# Side-chain swaps in a minibinder against pyridoxal phosphate homeostasis protein

Target, pyridoxal phosphate homeostasis protein from Saprospirales: MLEKILQELAAHQTQLVAVSKTHPASTIRRIYDAGQRDFGENKVQEITDKQEELPADIRWHFIGHLQTNKVKYITPFVHLIHSVDSAKVLKEINKRAGNDERRVDCLLQFKIAEEDTKYGLTLAEARELLQSDRYRAMENIRIVGVMGMATFTDDEQQVRTEFRRLKTIFDTLKQEFFADADHFKEISMGMSGDYQLAMEEGSTMVRIGSLIFGERDYQ

Starting binder, 89 residues: MSSKEEYLEKAREVVKNIDRGYEPAYKAAEAYLKVLEEYVSGKSKYKSVEETRKRLQRIISDHRYDIHESPSLEEKAKELVKLGKKILS

Predicted structure:
């Protein structure tokens, strides 16, 4: 399954983030030994425990909601934070990344689904952030793209429309704020049930768990 | 038994057969089913079909990474959402 998915993604120049939440380090190591380097986690304690135990060349992605009081635990090592949805959390990332003498790459997370979600920016909120003097003063972060999740549905046209909405948000921000920034290039969208549609709509990263790791044993 | 009641009985069976080894997923499925039960019985606290649909969608979105724990959990969640759409249609 992993090899087949990687072949599909390579044909579209799309990266895989293997969503490793709840899997033990030994299971992750098997996928690592097969060549995978990008792994995603949605809880801070879990990603830090795994980062300490697994090879140092893993690129760790944080894909869940990030509480400001937990930012300091991942800025020493995190490769990419997908889930930035407020000025408050971005400010904390900037502060902690500076303390760690790193520049941390971030994606802005947007609401694109019809589902009533608690987290995610609107385009208006993103513009307000990116126009602010506070953002311009942030030297220890880099906005490299956007992230979103489509509605959990079997309606393919709805999912495709929602992914196009994220692509349109990306293009708008690129034009308005990142026209000369080659690093603003990532569109993180698509999960196990919709990653093929996401690739067709311009995703550069997909976040896949169940198809990569299969069934779990909860003994 | 009405067709909504038939779909609800199928939804109960789906939730009954969810692997209980991962608590966040089966608790989400139970919450989803409870909203459907209240809707079918006429005891819903939501003012409209659309408010009920939004609540069901919120349960799914809050647990999006939980339903991706395994293929069997994802399959059950998809089946439950399908049944919910039929009940609310």
């Amino acid at each position: 399954m992993l090899e087949k998915i990687l072949q599909e993604l390579a044909a579209h120049q799309t990266q895989l983030v293997a969503v490793s939440k709840t899997h033990p380090a030994s299971t992750i190591r098997r996928i690592y030994d097969a060549g995978q380097r990008d792994f995603g986690e949605n809880k801070v304690q879990e990603i830090t425990d795994k980062q300490e135990e697994l090879p140092a060349d893993i690129r760790w992605h944080f894909i869940g909601h990030l509480q400001t009081n937990k930012v300091k635990y991942i800025t020493p090592f995190v490769h990419l934070i997908h889930s930035v949805d407020s000025a408050k959390v971005l400010k904390e990332i900037n502060k902690r990344a500076g303390n760690d003498e790193r520049r941390v790459d971030c994606l802005l997370q947007f609401k694109i689904a019809e589902e009533d979600t608690k987290y995610g920016l609107t385009l208006a909120e993103a513009r307000e952030l990116l126009q602010s003097d506070r953002y311009r003063a942030m030297e220890n972060i880099r906005i490299v793209g956007v992230m979103g999740m489509a509605t959990f549905t079997d309606d393919e046209q709805q999912v495709r429309t929602e992914f196009r909405r994220l692509k349109t948000i990306f293009d708008t921000l690129k034009q308005e704020f990142f026209a000369d920034a080659d690093h603003f290039k990532e569109i993180s969208m698509g999960m196990s049930g919709d990653y093929q549609l996401a690739m067709e709509e311009g995703s550069t990263m997909v976040r896949i768990g169940s198809l990569i790791f299969g069934e779990r044993d909860y003994q | 038994m009405s067709s909504k009641e038939e779909y609800l009985e199928k939804a109960r069976e789906v939730v009954k057969n969810i692997d209980r080894g991962y608590e966040p997923a089966y608790k989400a499925a139970e919450a989803y089913l409870k909203v459907l039960e209240e809707y079918v019985s006429g005891k819903s606290k939501y003012k409209s079909v659309e408010e009920t649909r939004k609540r069901l969608q919120r349960i799914i979105s809050d647990h999006r990474y939980d339903i991706h724990e395994s293929p069997s959990l994802e399959e059950k969640a998809k089946e439950l959402v399908k049944l919910g759409k039929k009940i609310l249609s």

The site consists mostly of target loops. It offers nonpolar surface at Met149, Phe152 and Met191, and charged groups at Lys21, Glu115, Asp116, Glu215 and Arg216. The binder meets it mainly through helices 3 and 4 and the short loop between them. All structures and outcomes here are computed rather than measured, and real binding may differ.

## Ala77Leu

Ala77, in binder helix 4, rests against target Phe152. Against the target, the Ala77Leu variant is predicted to perform worse than the starting design. It yields no reliable bound arrangement, so its contacts are unknown. Leucine may be too bulky for the space beside the ring.

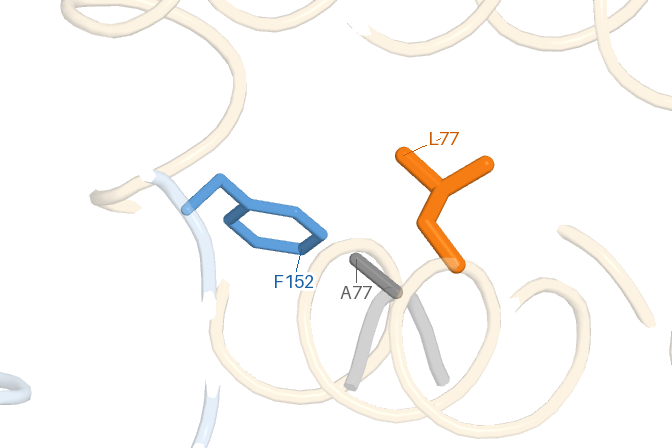
Ala77Leu beside target Phe152, with the old side chain in gray, the new one in orange and the target in blue. Here and below, any dashes link polar atoms that lie close in one sampled model; the discussion ignores those that don't recur across predictions.

## Ser72His

Ser72, near the start of binder helix 4, hydrogen bonds to target Glu215 through both backbone and side chain. With histidine here, the binder is expected to fall far short of the starting design. It cannot be placed on the target with confidence. A large imidazole probably cannot reproduce the close geometry of the small hydroxyl.

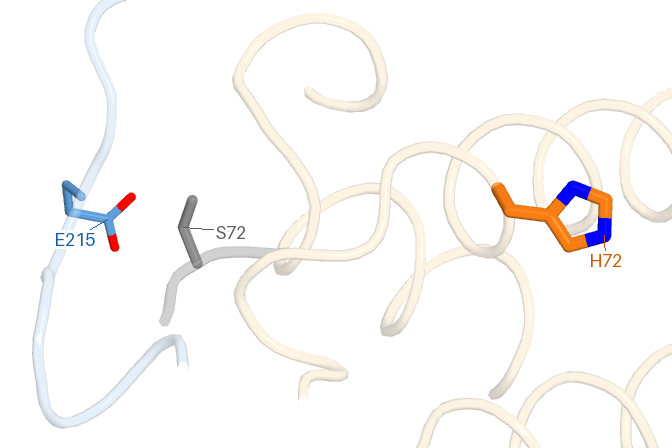
Ser72His and target Glu215, with the variant laid onto the earlier design's pose.

## Lys78Leu

Lys78, in binder helix 4, lies against target Phe152. The predicted affinity of the Lys78Leu variant is far higher than that of the start, and it becomes the best design so far.

Leucine keeps the Phe152 contact and extends to target Thr153 and Asp154. A branched nonpolar side chain probably covers this loop better than a flexible, charged one. The gain comes even though binder Arg64 loses its salt bridge to target Asp194 and binder Lys85 its hydrogen bond to Thr153.

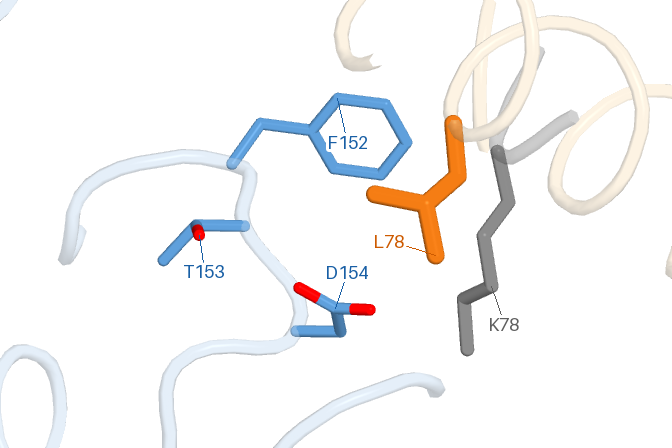
Lys78Leu with target Phe152, Thr153 and Asp154.

## Ile67Val

Ile67, in binder helix 3, also touches target Phe152. In the valine variant, modelled binding is greatly diminished relative to the best design so far. No dependable complex emerges, but the methyl group that valine lacks may be needed for a snug fit against the ring.

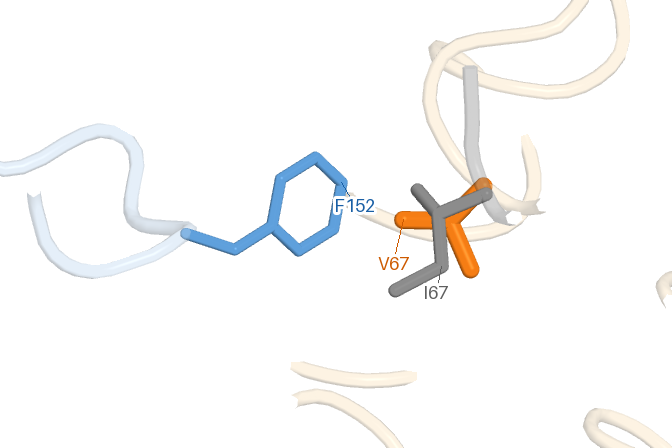
Ile67Val beside target Phe152.

## Arg58Lys

Arg58, in binder helix 3, forms a salt bridge with target Asp116, hydrogen bonds to its backbone and leans on target Lys118. The Arg58Lys variant is predicted to perform far worse than the best design so far.

Lysine keeps the charge but only grazes Asp116. Elsewhere, binder Tyr22 lets go of target Lys21 and Thr22, while binder Lys85 gains polar contacts. This wider rearrangement may matter more than the lost salt bridge.

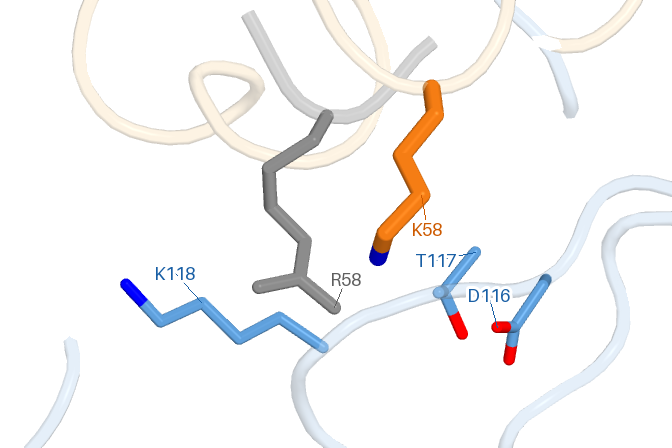
Arg58Lys with target Asp116, Thr117 and Lys118.

## Leu78Val

Binder Leu78 covers target Phe152, Thr153 and Asp154. With valine in its place, the binder is computed to underperform the best design so far by a wide margin. Valine misses Thr153, and binder Glu74 and Val81 come off Phe152. Nonpolar character alone seems insufficient without leucine's reach.

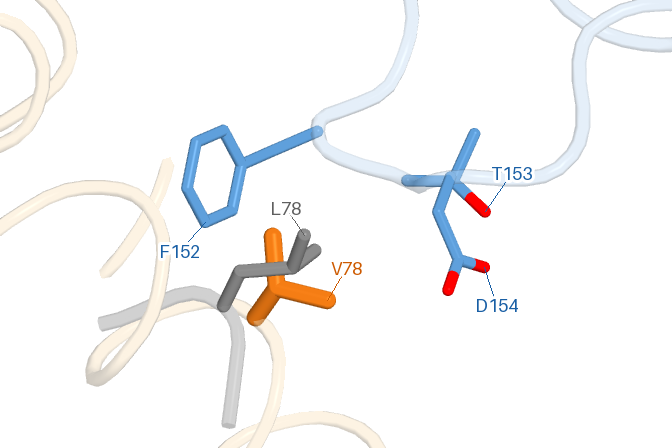
Leu78Val with target Phe152, Thr153 and Asp154.

## Pro71Tyr

Pro71 begins binder helix 4 and sits against target Ser210 and Glu215. The Pro71Tyr variant's expected affinity is far lower than that of the best design so far. Tyrosine trades those partners for target Gly214, and contacts shift as far away as binder Tyr22. The compact, rigid proline probably helps seat the turn between the helices.

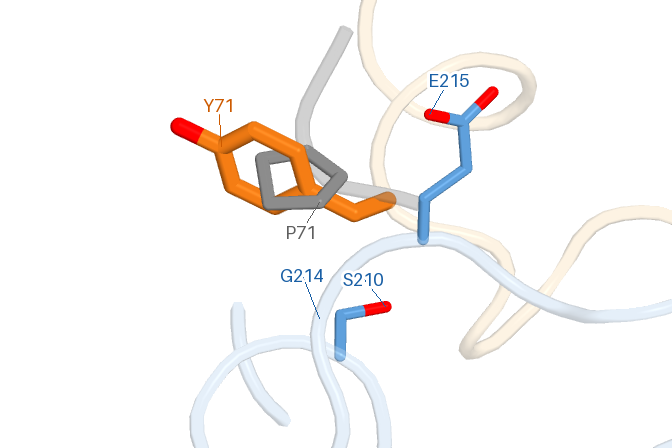
Pro71Tyr with target Ser210, Gly214 and Glu215.

## Ser61Ile

Ser61, in binder helix 3, hydrogen bonds to the backbone of target Asp116 and touches target Thr117. On swapping it for isoleucine, predicted binding is sharply diminished. Isoleucine meets target Glu115 and Thr117 but has no hydroxyl, and binder Arg58 also loses its bond to the Asp116 backbone. Nonpolar bulk appears a poor substitute beside this polar loop.

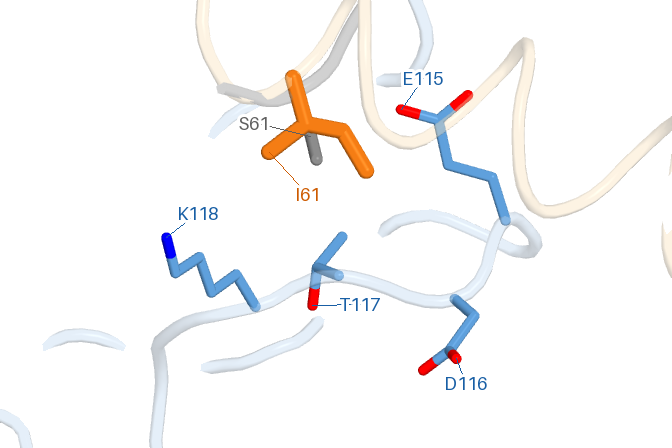
Ser61Ile with target Glu115, Asp116, Thr117 and Lys118.

## His68Glu

His68, late in binder helix 3, rests on target Met191, and its backbone hydrogen bonds to target Ser210. The His68Glu variant is predicted to perform better than the best design so far, and the swap is carried forward with Lys78Leu.

Glutamate keeps both partners and adds hydrogen bonds to the side chain of target Ser192 and the backbones of Ser192 and Gly209. Binder Glu74 also gains a bond to Ser210. Backbone amides and a serine hydroxyl are good donors for a carboxylate, which probably explains the improvement.

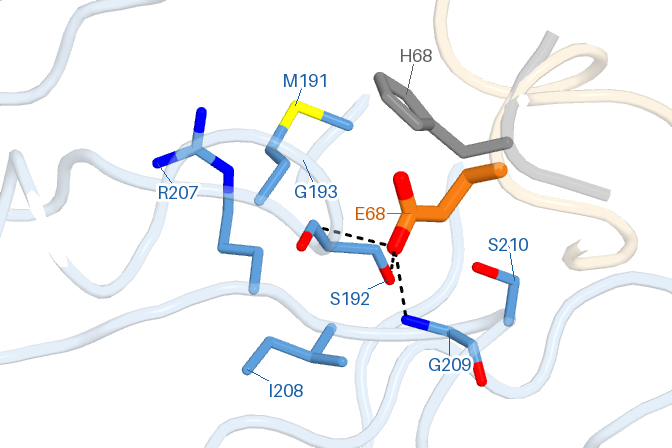
His68Glu among target residues including Met191, Ser192, Gly209 and Ser210.

## Val40Leu

Val40, in binder helix 2, makes no lasting contact with the target. With leucine here, the binder is expected to perform like the best design so far, and the swap is not kept. Leucine also stays clear of the target, consistent with the lack of effect.

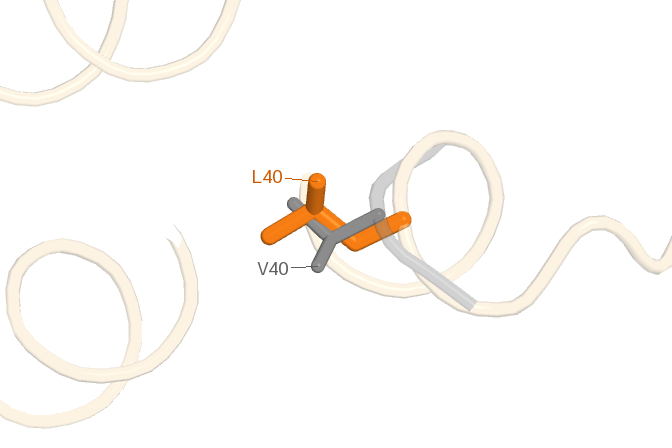
Val40Leu, with no target residue near enough to be drawn.

## Arg58Thr

Binder Arg58 now pairs with target Asp116 and lies against target Lys118. The Arg58Thr variant's modelled affinity is about the same as that of the best design so far, and arginine stays.

Threonine only brushes those residues, so the salt bridge seems dispensable, at least with Glu68 in the binder. The local contacts do not explain why threonine is tolerated here while lysine fares so poorly in the earlier design.

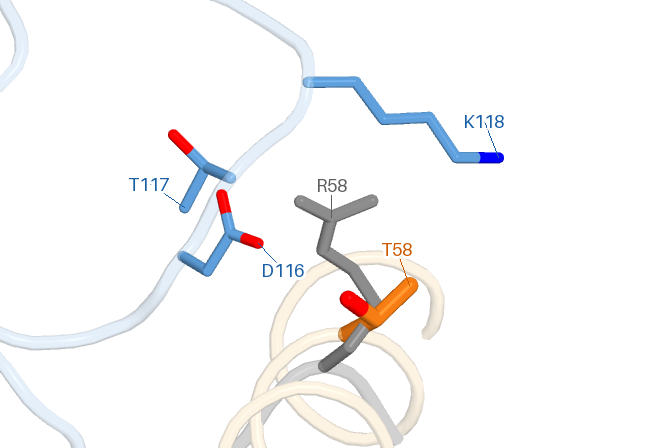
Arg58Thr with target Asp116, Thr117 and Lys118.

## Glu69Asp

Glu69 ends binder helix 3, forming salt bridges with target Lys21 and Arg216 and hydrogen bonds with target Thr22 and Tyr218. In the aspartate variant, predicted binding is roughly preserved, and the best design is unchanged. The shorter acid holds Lys21 and Thr22 but releases Arg216 and Tyr218, suggesting that the latter contacts add little.

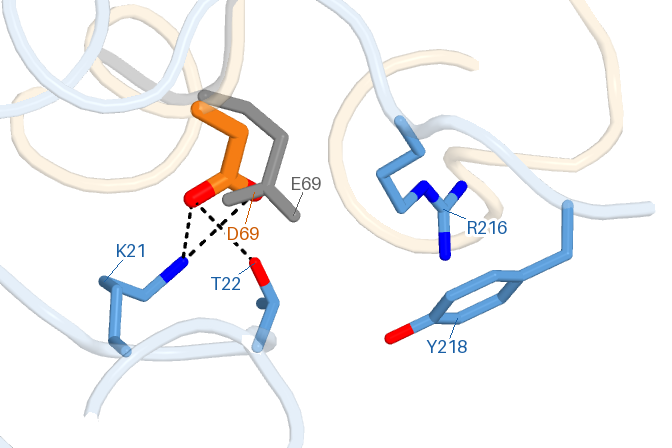
Glu69Asp with target Lys21, Thr22, Arg216 and Tyr218.

## Ser61Lys

Binder Ser61 still hydrogen bonds to the backbone of target Asp116. The Ser61Lys variant is predicted to perform far worse than the best design so far. Lysine gives up that bond and reaches target Met149, while binder Arg58 loses its salt bridge. As with isoleucine, a larger side chain seems to spoil the close approach to this loop.

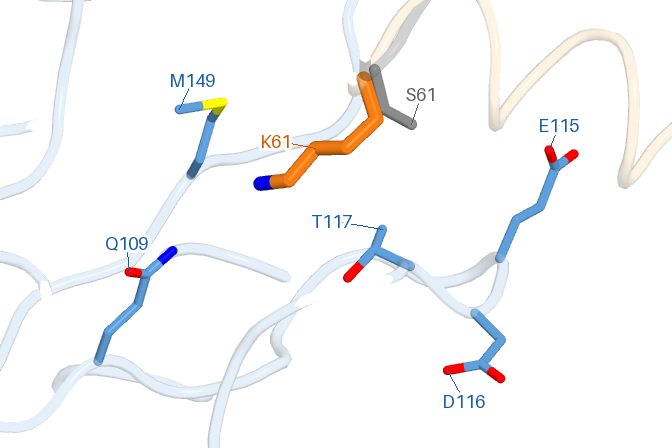
Ser61Lys with target Gln109, Glu115, Asp116, Thr117 and Met149.

## Tyr65Met

Tyr65, in binder helix 3, nestles among target Lys21, Asn42, Ile63, Met149 and Met191, hydrogen bonding to target Arg207 and the Ile63 backbone. With methionine here, the binder is computed to greatly underperform the best design so far.

Methionine gains a backbone bond to Lys21 but loses tyrosine's hydrogen bonds and its contact with the target methionines. Binder Glu68 also parts from target Ser192. The pocket probably needs both the ring and its polar tip.

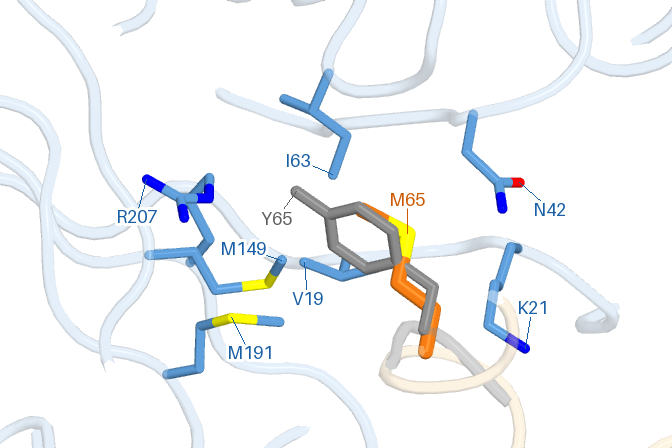
Tyr65Met among target residues including Lys21, Asn42, Ile63, Met149, Met191 and Arg207.

## Gln57Gly

Gln57, in binder helix 3, touches target Glu115 and hydrogen bonds to the backbone of target Asp116. The Gln57Gly variant's predicted affinity is higher than that of the best design so far, and the swap is kept.

Glycine hardly reaches either residue, but binder Arg58 now meets target Thr117 and binder Ile60 meets Glu115. Removing the side chain may let the loop settle against these neighbours, outweighing glycine's usual cost in a helix.

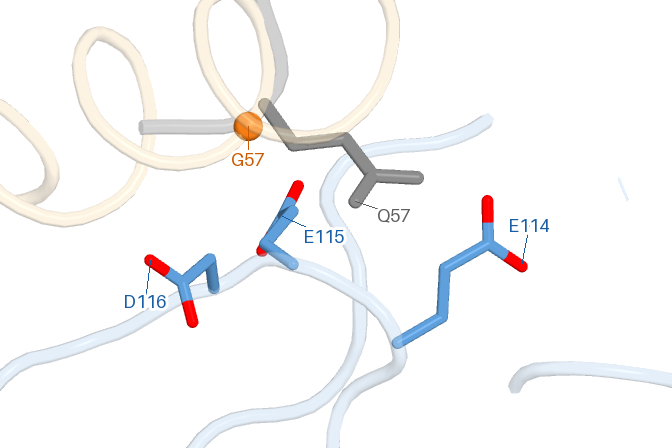
Gln57Gly with target Glu114, Glu115 and Asp116.

## The resulting design and the target's preferences

The best design overall combines Gln57Gly, His68Glu and Lys78Leu. It is predicted to bind far better than the start, with a confidently modelled interface.

Final binder: MSSKEEYLEKAREVVKNIDRGYEPAYKAAEAYLKVLEEYVSGKSKYKSVEETRKRLGRIISDHRYDIEESPSLEEKALELVKLGKKILS

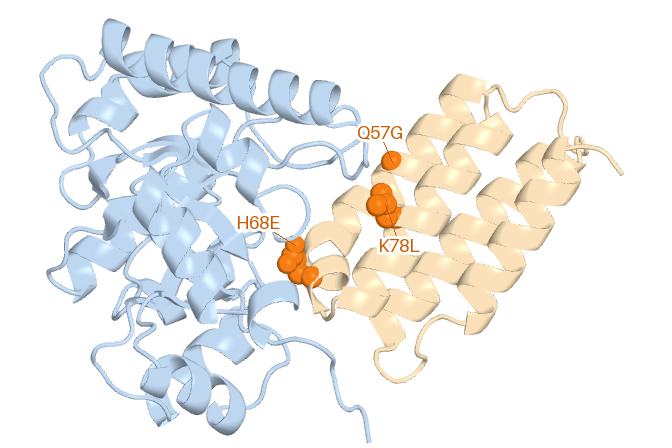
The final complex, with the target in pale blue, the binder in pale orange and the changed side chains as orange spheres.

The predictions favor a closely fitted nonpolar surface around target Phe152, built from binder Ile60, Ile67, Ala77, Leu78 and Val81. Size matters in both directions: they disfavor valine at 67 or 78 and leucine at 77. Near target Met191, they favor tyrosine at binder position 65, for packing and hydrogen bonding, and glutamate at 68, facing the donors of target Ser192 and Gly209.

Where the binder passes close to target loops, the predictions favor its compact Gly57, Ser61, Pro71 and Ser72, and argue against bulky replacements at 61, 71 and 72. Either acid serves at binder position 69, opposite target Lys21. Position 58 accepts arginine or threonine, but the result with lysine warns against assuming that a swap is safe because it conserves charge.